Researcher: This site on the DUF306 domain-containing protein from Paracoccus poses an awkward chemical problem. Loops rich in glycine and proline offer few side chains to grip, while the neighbouring strands mix charged and greasy groups. The binder is a nanobody, numbered sequentially along its chain.

The target sequence is: MRLPVPLGLILPLLAACAPTGPAVPGGPEAWRVLSVGEARPPQGTSPVIRFEPGGRVSGTGACNGFFGPGQITPPVRIGPLGATLMACAPAAMEFDALLHAALGRVDGAAPQPGGQLDLTAAGRPVVRLGSAPAP

The starting design is: QVQLVESGGGLVQPGGSLRLSCAASGFTLSDHPNSWVRQAPGEGFEWVSSISKDGTIKDGDSAKGRFTTSRDDAKNTLYLQMSNLQPEDTGVYYCATMILDEDGLPRMSWGQGTQVTVSS

Structure prediction before any mutation:
Amino acid sequence: MRLPVPLGLILPLLAACAPTGPAVPGGPEAWRVLSVGEARPPQGTSPVIRFEPGGRVSGTGACNGFFGPGQITPPVRIGPLGATLMACAPAAMEFDALLHAALGRVDGAAPQPGGQLDLTAAGRPVVRLGSAPAP
Amino acid sequence: QVQLVESGGGLVQPGGSLRLSCAASGFTLSDHPNSWVRQAPGEGFEWVSSISKDGTIKDGDSAKGRFTTSRDDAKNTLYLQMSNLQPEDTGVYYCATMILDEDGLPRMSWGQGTQVTVSS
Repeated sequence: MRLPVPLGLILPLLAACAPTGPAVPGGPEAWRVLSVGEARPPQGTSPVIRFEPGGRVSGTGACNGFFGPGQITPPVRIGPLGATLMACAPAAMEFDALLHAALGRVDGAAPQPGGQLDLTAAGRPVVRLGSAPAP
Repeated sequence: QVQLVESGGGLVQPGGSLRLSCAASGFTLSDHPNSWVRQAPGEGFEWVSSISKDGTIKDGDSAKGRFTTSRDDAKNTLYLQMSNLQPEDTGVYYCATMILDEDGLPRMSWGQGTQVTVSS
């Protein structure tokens, strides 16, 4: 006769709710643009960049949307990007020009504490990204 | 589901005309700014034109005098009427629209593109 199986095996359940993706991208997740160099997005704007599978990048600046090739896994490269060219407040258009110039220089990506991600050029942060804000 | 589908491309001789269409589904096109963008073979992207929510049109230098952008709100469709086409107009033409995703974050949506080839 076989012995009864013991009933006391309790495996702790880890409630892994990850509505935000990992700090290193692996899917279409929005990253909020915190700064380009020392420049911060103009008040009232929410620039966002998304890294999508298949080496695609999309997003919006402070003014205009953009898209094109890119990846933040090695070899790290973003662009060349296409963009809309709607007229906006001058500060928003100026921020977008800074953002696109910086993205074109990116050759690295460095995860940071707090779920932040720095896009780097020659080891220096040129675009700082944060987790997508909650609605 | 948000979709943009471009159509109307094809082969045309220099000086010819084409009308491109971009049918939108899953959202209302006139609630957002819309743009035409193109990519020539082996090159980066070039902005062609945009139309704002209120219908204000802005053309890139390559489009001025030759291309007309319009939007038919009843059909939820963006158009690009191209005339006097030249070989440098050859490329894949995309429509692009910025929308909000389910979490309220901005997202650029674009279609698969339609090929325009201008060849003698």

Modeller: All the structures here, and all the shifts in binding, are computed predictions rather than measurements. The starting design has no reliably placed position on the target.

Researcher: What happens with S50Y+I51V+D103I, which alters CDR2 and CDR3?

Modeller: Predicted affinity is lower. This step adds an aromatic ring, trims an aliphatic side chain and swaps a charge for a hydrophobic group. Neither version docks convincingly, so contacts cannot explain the loss. The starting design remains the working design.

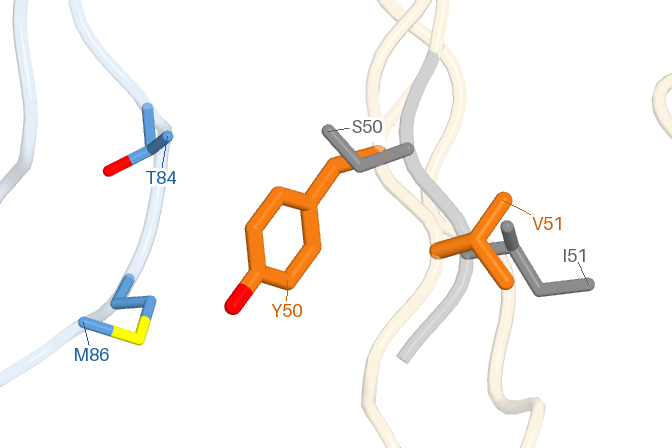
S50Y and I51V near target Thr84 and Met86, with the old binder laid onto the new pose, old side chains gray, new ones orange and target residues blue. These views use one predicted model apiece and draw its polar contacts as dashes; the discussion ignores those that don't recur across predictions.

Researcher: And S50A alone?

Modeller: It is predicted to weaken binding. Alanine lacks the hydroxyl of the binder's Ser50, but with the placement still uncertain, I cannot tie that group to any target partner. Serine stays.

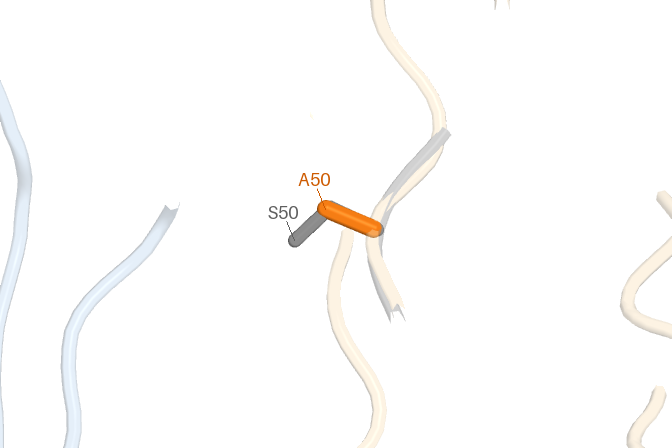
S50A, with the old binder laid onto the new pose and no target residue close enough to draw.

Researcher: What about I51Y+P106D+M108E?

Modeller: Predicted affinity falls, and the changes are dropped. CDR2 gains a ring, while CDR3 trades two nonpolar residues for acids. Carboxylates are costly to bury without partners, but there is no dependable pose to show whether that happens here.

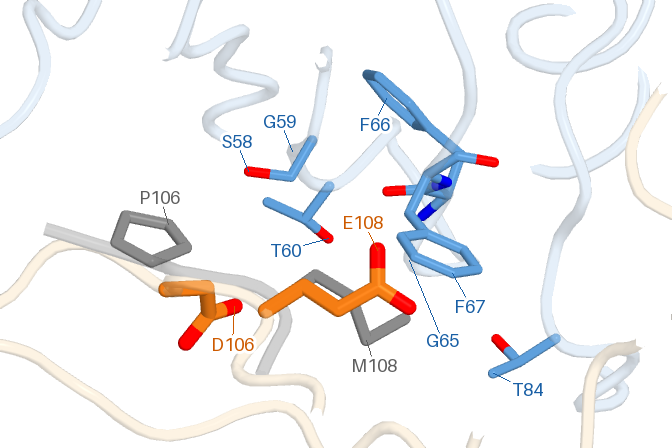
M108E and P106D, with target residues including Thr60, Gly65 and Phe67.

Researcher: How does L105P in CDR3 fare?

Modeller: The prediction is weaker binding, so the binder keeps Leu105. Proline restricts the backbone and removes its amide hydrogen, along with leucine's reach. The docking remains too uncertain to say which matters.

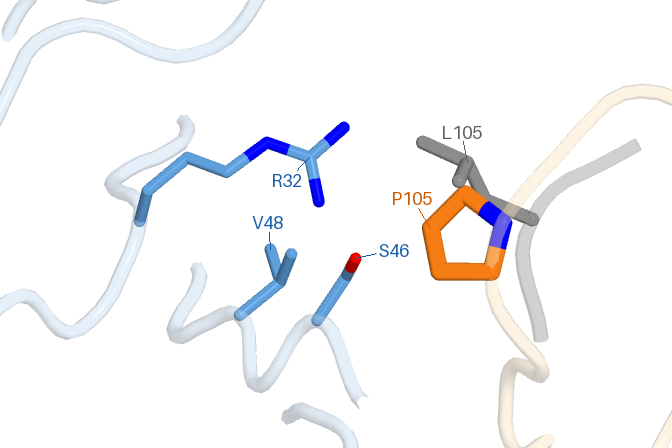
L105P near target Arg32, Ser46 and Val48, with the old binder laid onto the new pose.

Researcher: And R107P, two positions along?

Modeller: Predicted affinity is lower here too. A long, positive side chain becomes a small rigid ring, and again there are no trustworthy contacts to interpret. The working design is unchanged.

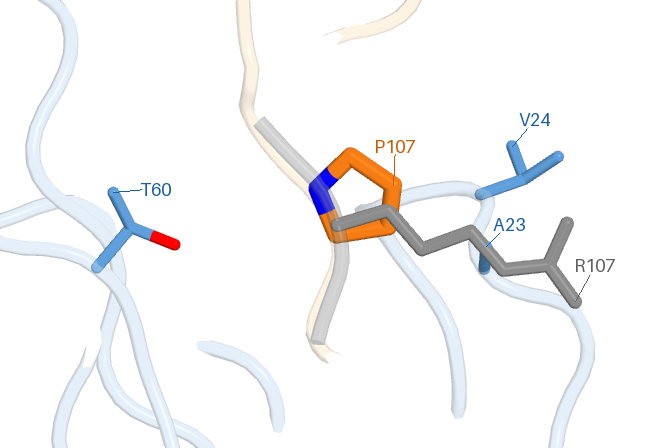
R107P near target Ala23, Val24 and Thr60, with the old binder laid onto the new pose.

Researcher: What does H32N do in CDR1?

Modeller: It is predicted to strengthen binding, and the complex now has a credible pose. The binder's Asn32 rests against target Pro19 and hydrogen-bonds to the backbone of Thr20. A compact amide plausibly suits a loop whose polar groups are mostly backbone, though the earlier pose is too uncertain for a direct comparison. This becomes the working design.

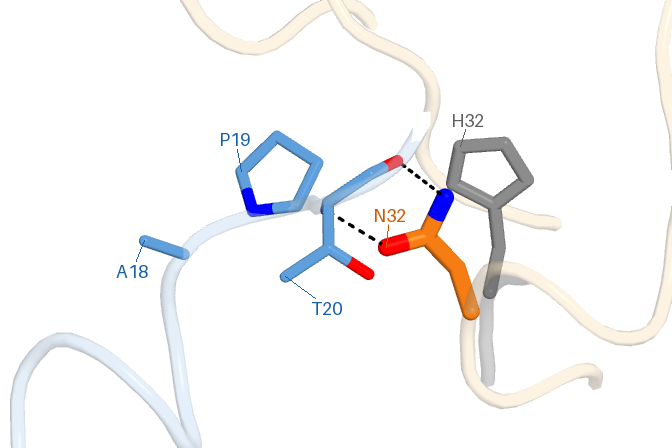
H32N beside target Ala18, Pro19 and Thr20, with the old binder laid onto the new pose.

Researcher: What follows from N32H+I99L+L100H, which restores that histidine and alters CDR3?

Modeller: Predicted affinity is about the same. The binder's His32 only grazes target Gly21 and Pro22, giving up the asparagine's contacts, and binder Asp31 loses its hydrogen bond to Thr20. Leu99 meets target Val24 just as isoleucine does. His100 keeps leucine's backbone pairing with Val24 and adds hydrogen bonds to the backbone of target Gly21 and Ala23. Gains in CDR3 may offset losses in CDR1, but the effects are not separated. None of these changes is kept.

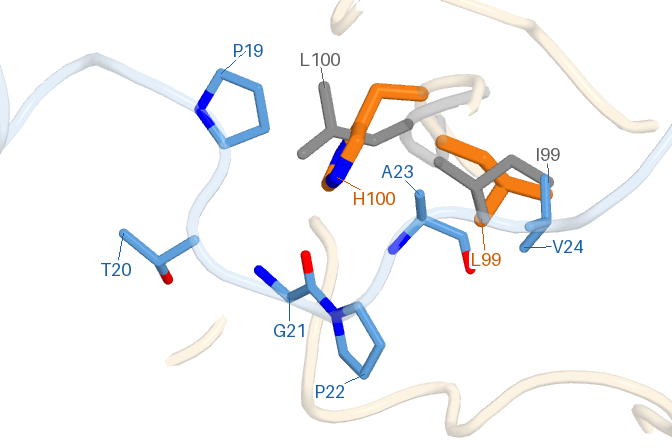
L100H and I99L along the target loop from Pro19 to Val24.

Researcher: What is the result of S52N+D101L+R107F?

Modeller: Predicted affinity is much higher, and all three changes enter the working design. At binder position 101, a salt bridge to target Arg50 gives way to leucine packing against Val24 and Gly27. Binder Arg107 lies against Arg50 and hydrogen-bonds to the backbone of target Gly26, whereas its replacement, Phe107, contacts Pro28, Arg50 and Glu52. Binder Glu102 also settles onto target Ala23 and Val24, pairing backbones with the latter. Position 52 in CDR2 has no lasting contact either way.

I infer that nonpolar side chains suit this patch, and that a ring is a better neighbour for Arg50 than another positive charge. This step alone cannot divide the credit.

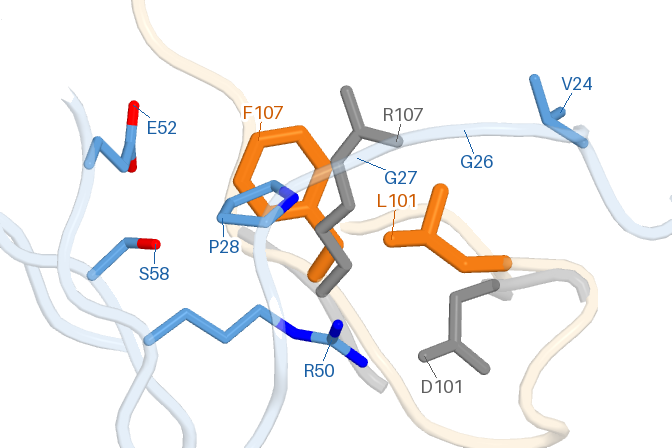
R107F and D101L, with target residues including Val24, Gly27, Pro28, Arg50 and Glu52.

Researcher: How about A96K+L101W+M108L, all in CDR3?

Modeller: That is predicted to weaken binding sharply, and the pose becomes unreliable. In the working design, binder Ala96 and Met108 both touch target Phe67, Met108 also reaches Gly65, and Leu101 fits against Val24 and Gly27. Lysine brings length and charge to a hydrophobic contact, tryptophan needs more room, and leucine branches where methionine is slender. Any of these could spoil the fit, and all are discarded.

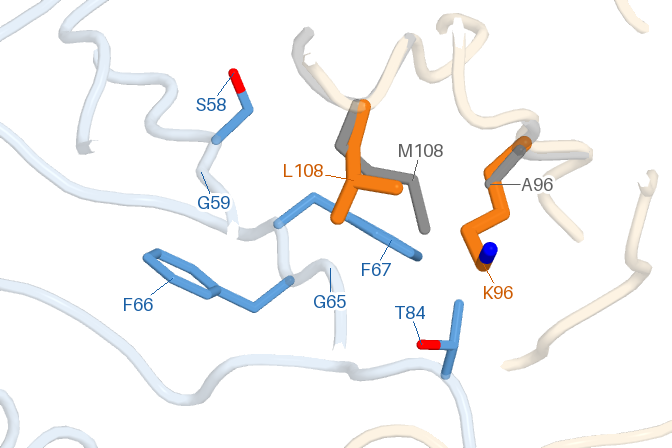
M108L and A96K near target Gly65, Phe66 and Phe67, with the variant laid onto the earlier design's pose.

Researcher: What does K53A do in CDR2?

Modeller: It lowers predicted affinity. The binder's Lys53 hydrogen-bonds to target Thr20, which alanine can only brush. CDR1 also rearranges: Asp31 and Asn32 gain hydrogen bonds to the backbone of target Gly21, but Asn32 leaves Pro19. The new bonds apparently do not repay the losses, suggesting that a long donor is useful here. Lysine stays.

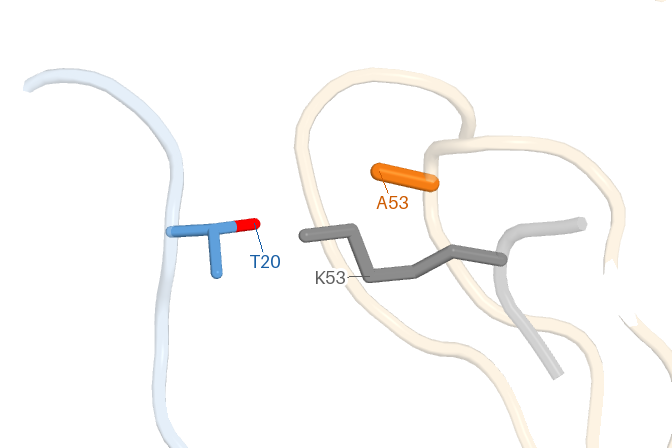
K53A beside target Thr20.

Researcher: And L101D, putting the original aspartate back?

Modeller: Predicted affinity is far lower, so leucine is retained. The binder's Asp101 regains the salt bridge with target Arg50 but gives up the packing on Val24 and Gly27. Its neighbours suffer too: Leu100 and Glu102 lose their packing on target Ala23, and Glu102 also its packing on Val24. New contacts from binder Pro106 and Met108 do not make up for this.

Because this change stands alone, it shows that Leu101 matters in the prediction. An exposed salt bridge competes with water, and seems to be worth less here than a side chain that helps seat CDR3 against the target loop.

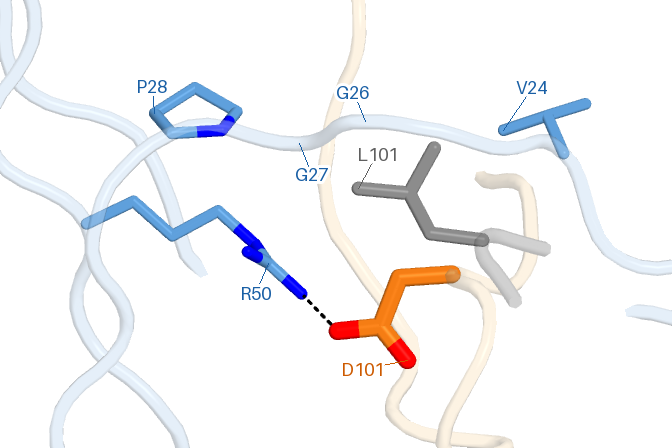
L101D among target Val24, Gly26, Gly27, Pro28 and Arg50.

Researcher: What comes of G26N+D103Y+F107Y, in CDR1 and CDR3?

Modeller: The step is predicted to weaken binding greatly, and the pose shifts. Binder position 26 loses its faint touch on target Val24. The salt bridge from binder Asp103 to Arg50 disappears, and the tyrosine there merely skims target Pro135. Tyr107 contacts Val24 and Arg50, leaving Pro28 and Glu52. CDR1 also loses contacts from target Pro19 to Gly21, although binder Pro33 picks up target Met86. The missing charge pair or the extra hydroxyl at 107 could be responsible, but no change is isolated. The working design stands.

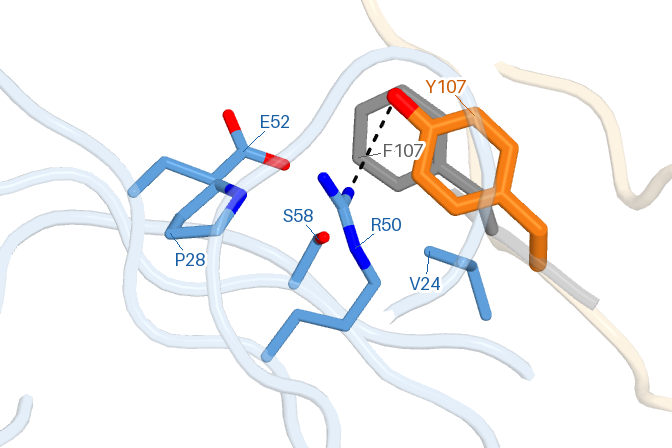
F107Y with target Val24, Pro28, Arg50, Glu52 and Ser58.

Researcher: Does shortening an acid in CDR3 with E102D matter?

Modeller: Predicted affinity hardly moves. Binder Asp102 keeps the backbone hydrogen bond to target Val24 and the packing on Val24 and Pro25, losing only Ala23. The backbone probably does much of the work here, which would explain why either length serves. Glutamate is kept.

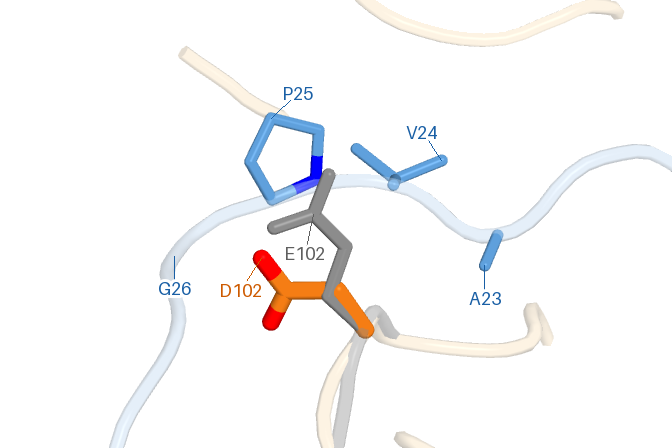
E102D beside target Ala23, Val24, Pro25 and Gly26.

Researcher: What about M98P, earlier in that loop?

Modeller: Predicted affinity is higher, and the working design takes the proline. The binder's Met98 touches target Pro19 and Thr60, while Pro98 keeps only Pro19. Elsewhere, binder Trp110 gains a hydrogen bond to target Glu52, and Met108 loses contact with Phe67. The contacts alone do not clearly explain the gain. Proline may hold CDR3 in a suitable shape, reducing the cost of ordering it.

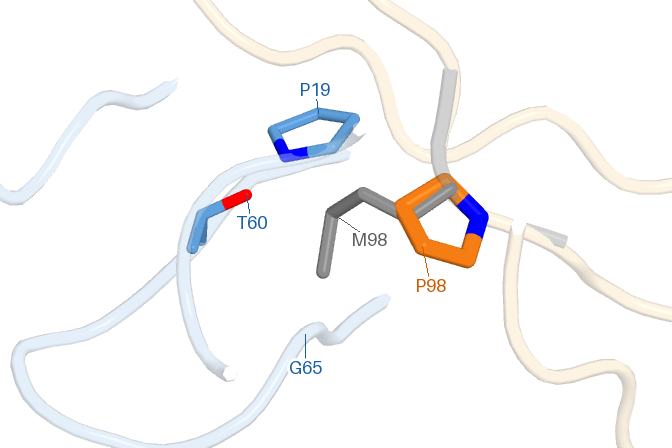
M98P with target Pro19, Thr60 and Gly65.

Researcher: And I99V next door?

Modeller: Predicted binding is essentially unchanged. Valine sits against target Val24 as the binder's isoleucine does, so the extra carbon appears to add little. Ile99 stays.

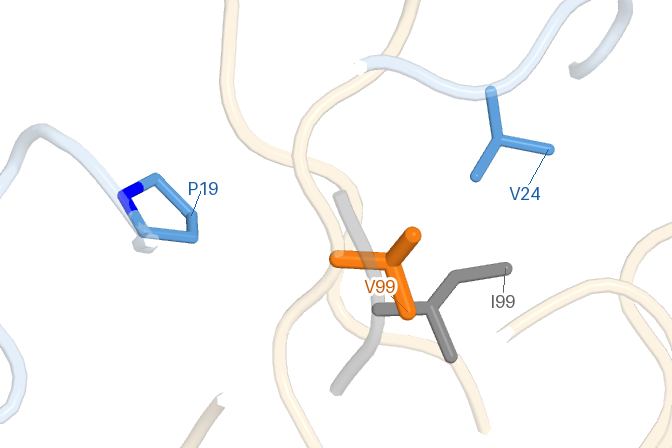
I99V with target Pro19 and Val24.

Researcher: Which design comes out best overall?

Modeller: The one carrying H32N+S52N+M98P+D101L+R107F. Its predicted affinity is far higher than the starting design's, and its interface is confidently modelled.

Its sequence is: QVQLVESGGGLVQPGGSLRLSCAASGFTLSDNPNSWVRQAPGEGFEWVSSINKDGTIKDGDSAKGRFTTSRDDAKNTLYLQMSNLQPEDTGVYYCATPILLEDGLPFMSWGQGTQVTVSS

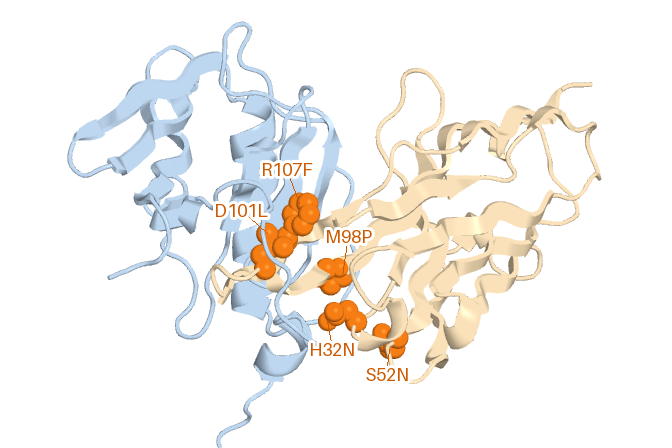
The whole final complex, with the target pale blue, the binder pale orange and side chains that differ from the start as orange spheres.

Researcher: So what does this target want from a binder?

Modeller: The predictions favor a binder that holds the target loop from Pro19 to Pro28 along with the adjacent strands. Near target Pro19 and Thr20, they favor hydrogen-bonding side chains such as binder Asn32 and Lys53, with a rigid Pro98 alongside. Around target Val24, they favor aliphatic residues at binder positions 99 and 101, above all Leu101, with backbone pairing from positions 100 and 102. Positions 99 and 102 tolerate slightly shorter side chains.

In the final model, target Arg50 receives a salt bridge from binder Asp103, ring packing from Phe107 and backbone hydrogen bonds from Leu105 and Pro106. Target Phe67 is covered by binder Ala96 and the framework residues Val37, Phe45 and Trp110. These roles rest on modelled contacts and mostly on combined changes, so they are less certain.

The predictions argue against aspartate at binder position 101, even with its salt bridge, and against trimming Lys53 to alanine. More tentatively, they discourage a bulky charge facing target Phe67, or removing the acid at binder position 103.